# Designing a nanobody against a dinitrogenase iron-molybdenum cofactor biosynthesis domain-containing protein

Target sequence: MKIAVASEKNDIKAEIYPTAGRAPYYLIFEDKKLIKSIKNPFAIGGGGAGYGVIQMLSNENVDLVISGNFGPNMITVLKEKEMKYTIIDYTAKSRSRSKAIA

Starting nanobody, numbered sequentially like the target rather than by an antibody scheme: QVKLEESGGGLVQAGRSLRLSCAASEHFSSLSFIGWFRQAPGKERESVAVIFIRTGSISYADSVKGRFTISRDNAKKTLYLQMNSLKPEDTAVYYCAAQSPSSLTEISWGQGTQVTVSS

Computed backbone of the complex, before any changes:
Amino acid sequence: MKIAVASEKNDIKAEIYPTAGRAPYYLIFEDKKLIKSIKNPFAIGGGGAGYGVIQMLSNENVDLVISGNFGPNMITVLKEKEMKYTIIDYTAKSRSRSKAIA
Amino acid sequence: QVKLEESGGGLVQAGRSLRLSCAASEHFSSLSFIGWFRQAPGKERESVAVIFIRTGSISYADSVKGRFTISRDNAKKTLYLQMNSLKPEDTAVYYCAAQSPSSLTEISWGQGTQVTVSS
Repeated sequence: MKIAVASEKNDIKAEIYPTAGRAPYYLIFEDKKLIKSIKNPFAIGGGGAGYGVIQMLSNENVDLVISGNFGPNMITVLKEKEMKYTIIDYTAKSRSRSKAIA
Repeated sequence: QVKLEESGGGLVQAGRSLRLSCAASEHFSSLSFIGWFRQAPGKERESVAVIFIRTGSISYADSVKGRFTISRDNAKKTLYLQMNSLKPEDTAVYYCAAQSPSSLTEISWGQGTQVTVSS
């Protein structure tokens, strides 16, 4: 199972990012190990980022997305793609939450 | 790092069409995504149209759906953006961008091509 964590930095110690569509990075875990880090090309700019992020994560075979929040349009697309999601308090450190989930 | 070179920008009247090209230094099969982004004066850069290589999925910005079409020629290593029904708000520098699976923490950018749409 591949888990993507919305992250402020390319660092497992970084905070979970509060808005999934705009996270600067996604940290991808499998079997409790960080296997990749992805710079989000949709982090900056106008609307529509949520759809692009889900397409990006689907391209990487992600099963579960973790973030501080998901917009309603993004939740609709997550359900269409059968991609699971979990909302984590964005003040929790991504390292702690990533290890707990992995 | 993949190298990217845009061309085809210019001045065009509203309602008309323009086609942008992006020449890539690598075969598209070696990329995670390739796509078009734009930056209008005083605004942040935004995605316009992106192809995700593994899935073949395409993401369009809401503001361009039905008017713009992304396509590619794998043999020529060239990405295209067909821009129909252009509006003044489409005025921006258009960038080609790509990401490689071996370097997912970086995005390679072209130098950009100016598109100006007059009313």

Every structure and outcome here reflects a computer model's view of the interface, and none is a lab measurement.

## CDR2 and the target helix

The first variant pairs two replacements, S59D and I107R. The nanobody's S59, in CDR2, rests against Y51 on a target helix, while its I107, in CDR3, lies against the target's K39 and P41. Against the parent sequence, meaning the best design so far, the pair is predicted to leave a much poorer binder.

The variant has no reliable modelled pose, so there are no new contacts to read. Arginine may be unwelcome beside the positive K39, or aspartate may resist lying against an aromatic ring, but the two effects cannot be separated. The starting design remains the parent.

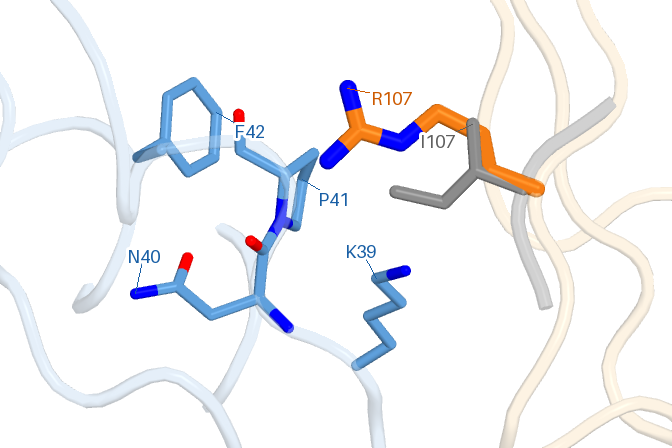
I107R laid onto the parent's pose near target K39 and P41, with the old side chain in gray, the new one in orange and target residues in blue. In every panel, a dashed line is a polar contact in that particular model; the text goes by what most predictions agree on, which may be fewer bonds.

Next comes F52R. The nanobody's F52, in CDR2, nestles against the target's loop residue F42 and helix residues Q55, M56 and N59. The predicted interaction between the target and this variant suffers badly.

No convincing placement emerges. Phenylalanine offers a flat, nonpolar face to F42 and M56, whereas arginine brings a flexible chain and a charge that is probably costly to bury there. The replacement is dropped.

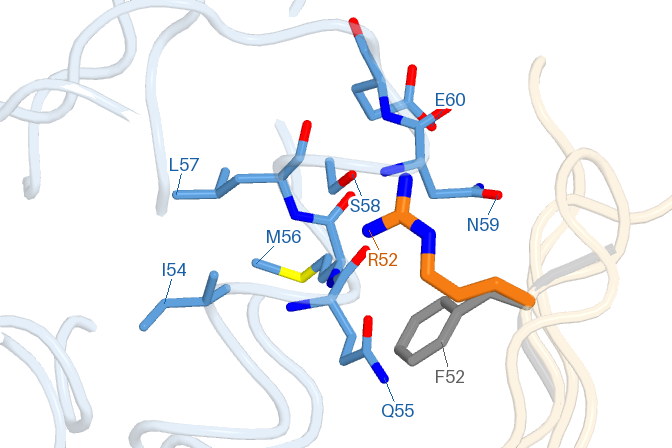
F52R laid onto the parent's pose, beside target Q55, M56 and N59.

Another variant combines F52Y with R54H. F52 sits on the patch around the target's F42 and M56. The nanobody's R54, also in CDR2, leans on target N59 and hydrogen bonds to the backbone of S58 and N59 and to N61, while its own backbone bonds to N59. This variant is predicted to bind far more loosely than the parent.

Its pose is uncertain. Tyrosine keeps the ring but adds a hydroxyl that needs a partner, and histidine lacks arginine's reach. Either could matter, and neither is kept.

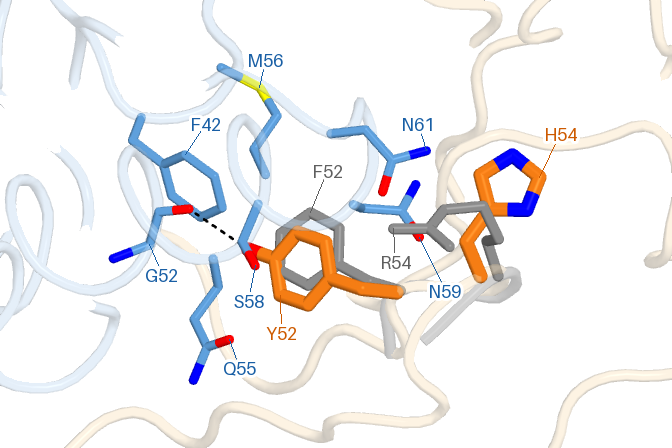
F52Y and R54H, with target F42, M56, S58, N59 and N61.

F52H puts a smaller ring in place of the phenylalanine that touches target F42, Q55, M56 and N59. Think of it as a major downgrade to predicted binding.

Again the nanobody finds no dependable position. Histidine is aromatic but also polar, so together with F52R this suggests that the site wants a large hydrophobic surface, and that a ring alone is not enough. F52 stays.

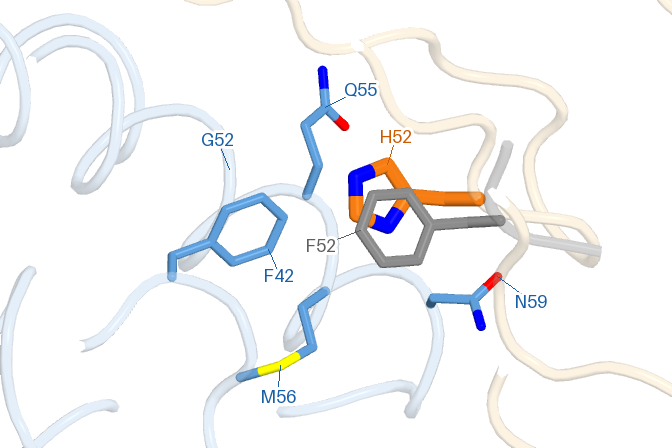
F52H, surrounded by target F42, G52, Q55, M56 and N59.

R54H now appears on its own, replacing the arginine that bonds to the target's S58, N59 and N61 at the end of the helix. The variant is expected to lose a great deal of affinity for the target.

There is no trustworthy pose. Arginine's long, positive side chain is well suited to donating hydrogen bonds to exposed carbonyls at the end of a helix, which a short histidine probably cannot reach. R54 stays. Since R54H is so damaging alone, the earlier pairing says little about F52Y.

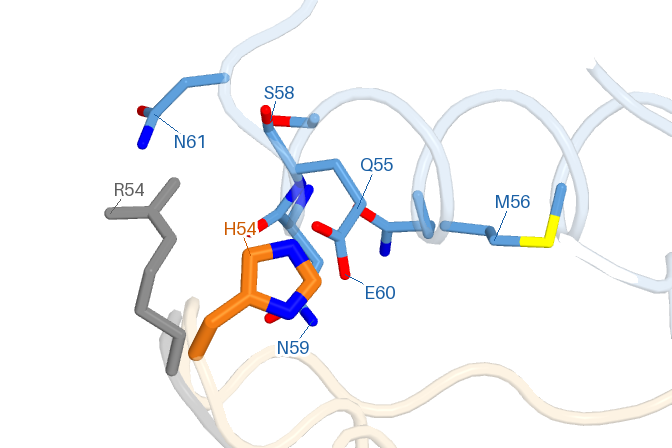
R54H laid onto the parent's pose, near target S58, N59 and N61.

T55I and S57T alter CDR2 together. The nanobody's T55 sits against target N59 and hydrogen bonds to it through its backbone, while S57 only grazes the target's Q55 and K81. Compared with the parent sequence, the result is predicted to be a far weaker binder.

The model cannot settle on a complex. Isoleucine retains the backbone groups, but its extra nonpolar bulk could crowd N59, and a branched threonine at 57 could alter the loop's shape. The cause remains open, and both are discarded.

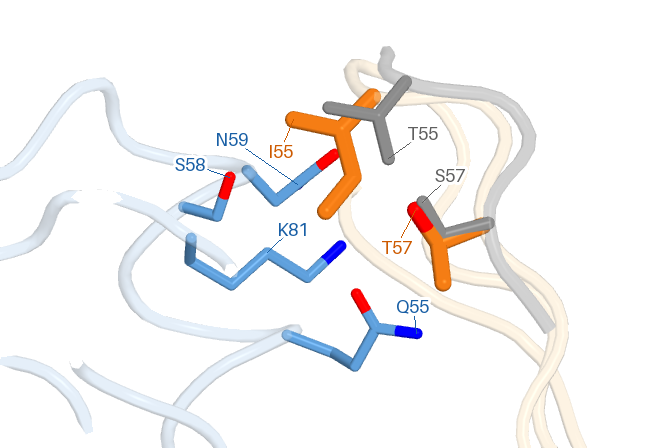
T55I and S57T laid onto the parent's pose, with target Q55, S58, N59 and K81.

The next variant carries S32N and R54T. The nanobody's S32, in CDR1, hydrogen bonds to target N59 and E60, with its backbone also bonding to N59. R54 holds the same end of the helix through S58, N59 and N61. The modelled interaction with the target suffers severely.

No clear pose survives. Threonine is much too short to stand in for arginine, which would fit the R54H result, though the larger asparagine at 32 may also contribute. The parent is unchanged.

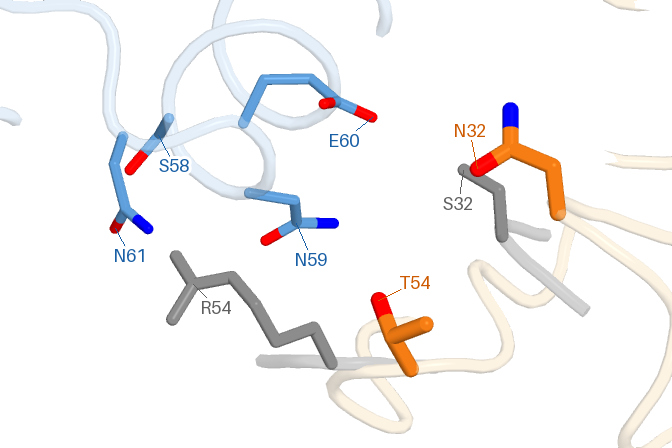
S32N and R54T, beside target S58, N59, E60 and N61.

## Around the three binding loops

S103R changes a CDR3 serine that has no steady contact with the target. The variant is predicted to bind more tightly than the parent.

The arginine makes no lasting contact either, so the contacts do not explain the gain. An effect on the loop's shape or on longer-range electrostatics is possible, but that is conjecture. S103R is carried forward into the new parent sequence.

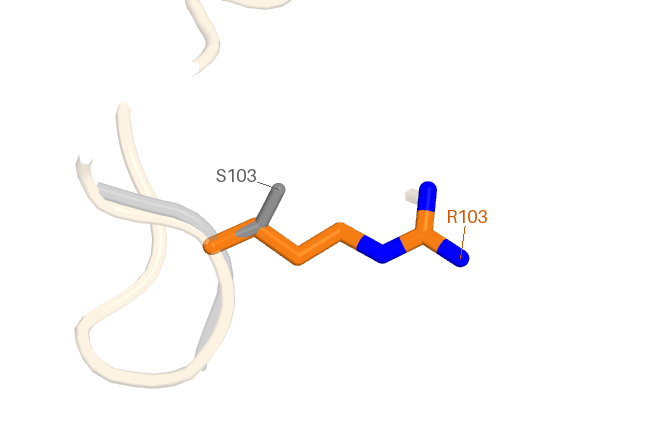
S103R, with no target residue close enough to draw.

On this background, F52R is combined with T55I. The nanobody's F52 covers target F42, Q55, M56 and N59, and its T55 lies against N59 with a backbone hydrogen bond. Count the pair as a steep downgrade in computed binding.

The variant cannot be placed with confidence. F52R did comparable harm alone and may account for the whole loss, so T55I still has no verdict of its own. Neither is kept.

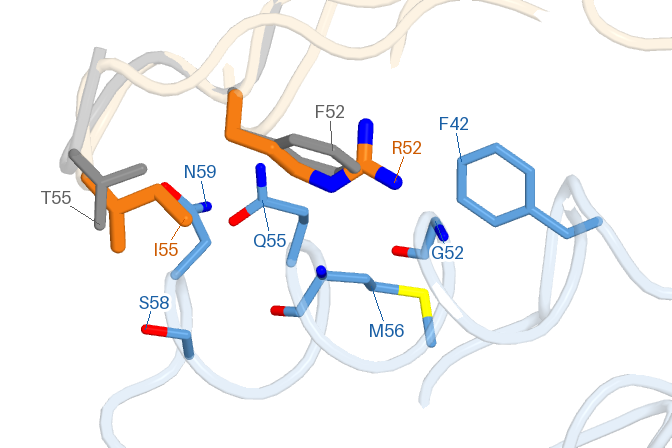
F52R and T55I laid onto the parent's pose, near target F42, M56 and N59.

S30D adds a negative charge in CDR1, at a serine with no regular target partner. The variant is expected to keep roughly the affinity of the parent.

The aspartate also stays clear of the target, presumably leaving its charge in water. With no advantage to carry forward, S30 remains.

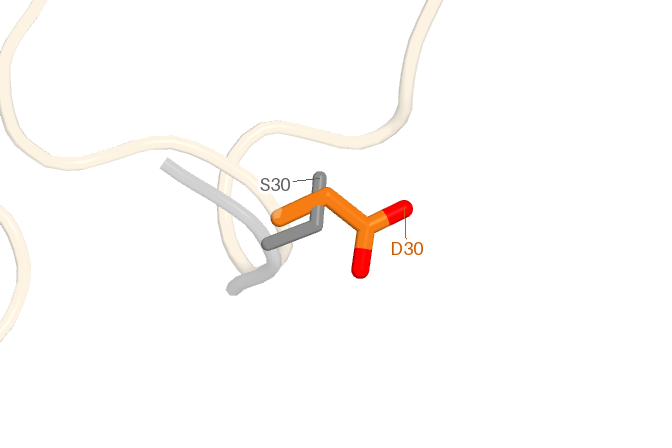
S30D, with no target residue in drawing range.

S100L puts a larger, hydrophobic side chain in CDR3, where the serine does not consistently touch the target. Against the parent sequence, it is predicted to leave binding about the same.

The leucine finds no steady partner. Added hydrophobic surface generally helps when there is something to bury it against, and here the target seems to offer nothing. The parent keeps S100.

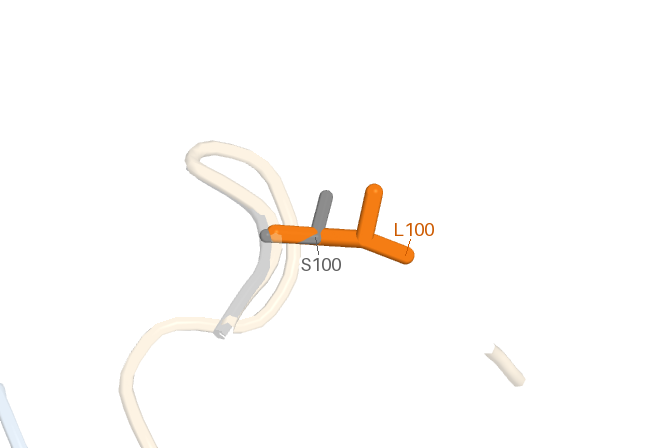
S100L, with no target residue near enough to show.

G56D gives a side chain to a CDR2 glycine that makes no stable target contact. The computed interaction between the target and this variant is essentially unaffected.

D56 does not engage the target either. Although it lies close in sequence to F52 and R54, this position apparently has room for both a side chain and a charge. The replacement is not adopted.

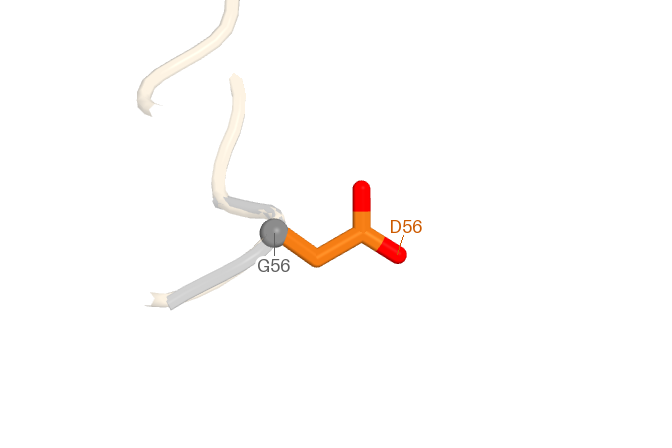
G56D, with no target residue close enough to appear.

## CDR1 and the target's N59 and P41

S32G removes the nanobody side chain at the position that hydrogen bonds to target N59 and E60. This variant is predicted to bind more loosely than the parent.

The glycine only brushes N59, and the hydrogen bonds are gone, including the one from the backbone. Losing the hydroxyl would explain the side-chain bonds, and glycine's flexibility may loosen the backbone as well. S32 stays.

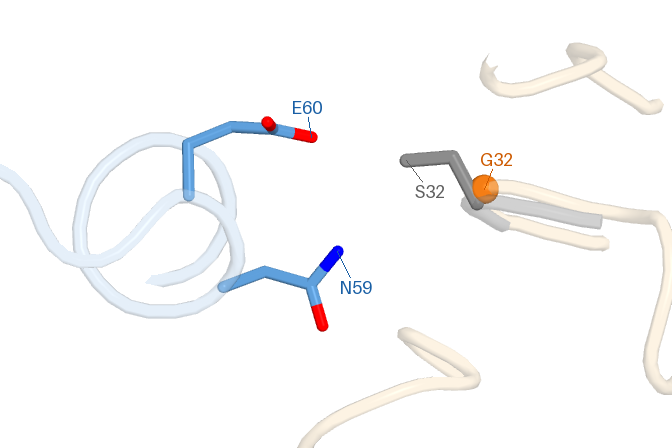
S32G, next to target N59 and E60.

F33V and I107L change two residues that meet the target's P41. F33 lies against it from CDR1, and I107 touches both P41 and K39 from CDR3. Think of this pair as a large predicted downgrade to binding.

The variant has no well-defined pose. Both new residues are hydrophobic, but valine is much smaller than phenylalanine and leucine branches differently from isoleucine, so the fit around the proline may be spoiled. Neither can be singled out, and both are dropped.

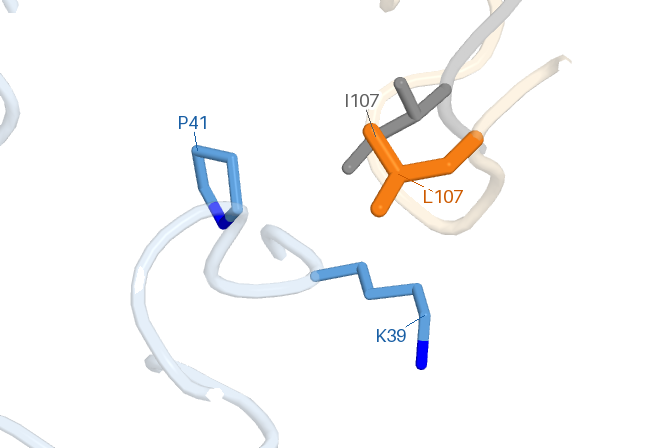
I107L, beside target K39 and P41.

F33I changes only the nanobody's phenylalanine on target P41. The variant is predicted to lose much of its affinity for the target.

The isoleucine still touches P41, and the nanobody's framework residue E44 gains a salt bridge with target R22. However, the nanobody's R54 loses its hydrogen bonds to N61 and to the S58 backbone, along with the bond from its own backbone to N59. Aromatic rings stack well on proline, and a smaller, branched residue may seat the nanobody differently, pulling CDR2 out of position. That could apply to F33V too. The parent keeps F33.

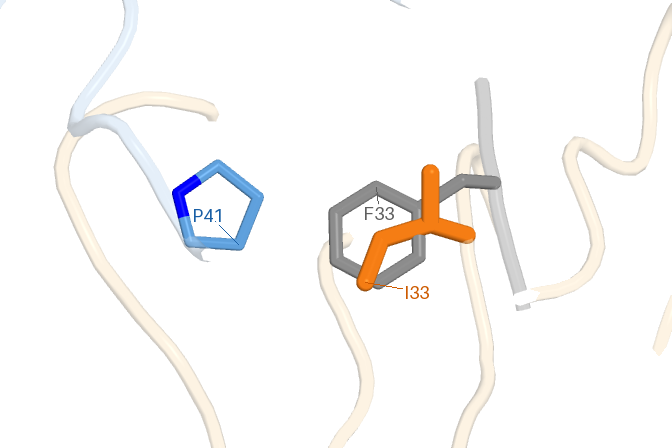
F33I, against target P41.

## The target strand and the end of the helix

S57G and T105D come as a pair. The nanobody's S57 makes glancing contact with target Q55 and K81, while T105, in CDR3, rests on S37 in a target strand. Against the parent sequence, the pair is predicted to make a better binder.

G57 just skims Q55, and D105 trades the packing on S37 for a backbone-to-backbone hydrogen bond with it. Elsewhere, the nanobody's E46 gains a hydrogen bond to the backbone of target G46, and its L104 now reaches target E60. CDR3 may be lining up better along the strand, whose lysines could favor a nearby aspartate, or glycine may relax CDR2. Neither replacement can claim the credit alone, and both join the parent.

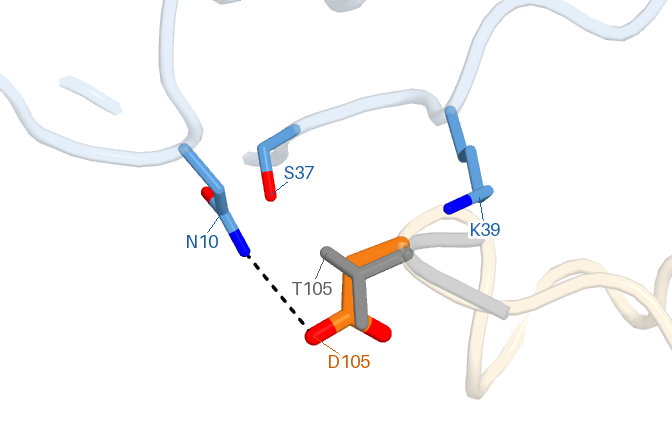
T105D, with target N10, S37 and K39.

P101A replaces a CDR3 proline that has no persistent target contact. The predicted interaction between the target and this variant benefits.

The alanine has no steady contact of its own, but the nanobody's D105 now nestles against target S37 as well as bonding to it. Proline restricts the backbone, so removing it may let the loop settle more closely on the strand. P101A is carried forward.

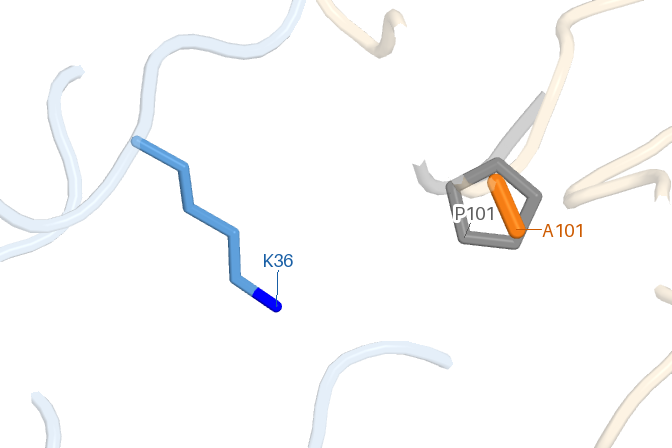
P101A, near target K36.

R54E reverses the charge of the CDR2 residue that leans on target N59 and bonds to S58, N59 and N61. The variant is expected to bind less tightly than the parent.

E54 retains only the bond from its backbone to N59. In CDR3, L104 loses touch with target E60, and D105 no longer packs against S37. Glutamate cannot donate hydrogen bonds to carbonyls, so like histidine and threonine it probably fails to do arginine's job. The loss is milder than with R54H, but the parent has changed since then, which clouds the comparison. R54 stays.

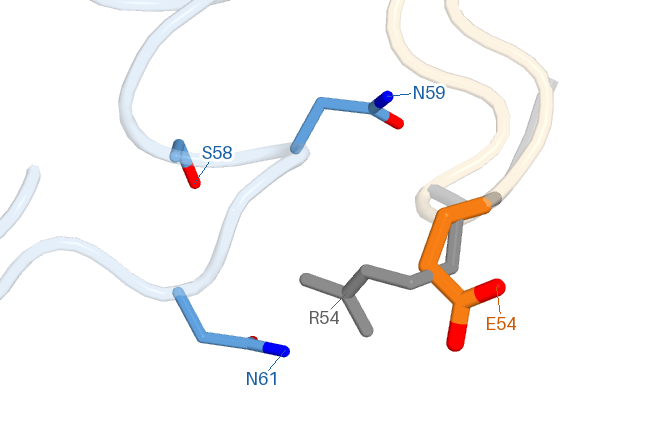
R54E, beside target S58, N59 and N61.

## The complete interface

The best design overall carries S57G, P101A, S103R and T105D. It has a confidently modelled interface and is predicted to bind far better than the starting nanobody.

Final sequence: QVKLEESGGGLVQAGRSLRLSCAASEHFSSLSFIGWFRQAPGKERESVAVIFIRTGGISYADSVKGRFTISRDNAKKTLYLQMNSLKPEDTAVYYCAAQSASRLDEISWGQGTQVTVSS

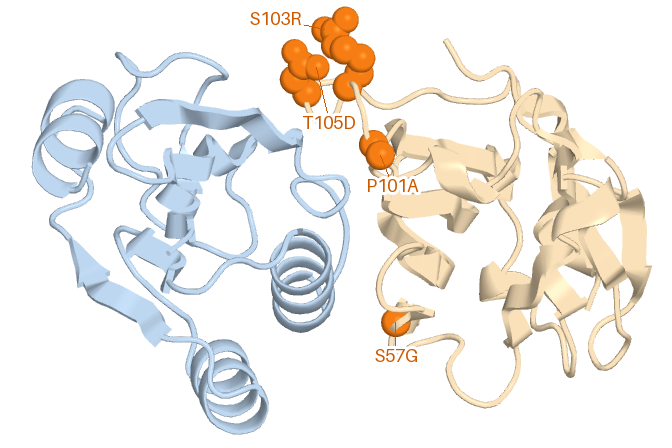
The final complex, with the target in pale blue, the nanobody in pale orange and the side chains that differ from the start as orange spheres.

On this target, the predictions favor large, nonpolar aromatic side chains at two nanobody positions: F52 against the target's F42 and M56, and F33 against its P41. The nanobody's F37, S47, V50 and I107 add packing around P41 and F42, and its S59 rests on target Y51, though none of these is tested alone. At the end of the target helix, the predictions favor hydrogen bond donors of the appropriate length: a small serine at 32 for N59 and E60, and a long arginine at 54 for S58, N59 and N61.

Along the target strand, the favored CDR3 pairs backbone to backbone, with L104 on target K39 and D105 on target S37. The predicted gains come from alanine at 101, arginine at 103, and aspartate at 105 together with glycine at 57, all of which leave the aromatic and helix-binding residues intact. The replacements tried at 30, 56 and 100 make little difference. The predictions argue against polar or charged residues at 52, smaller aliphatic residues at 33, glycine at 32, and shorter or acidic residues at 54.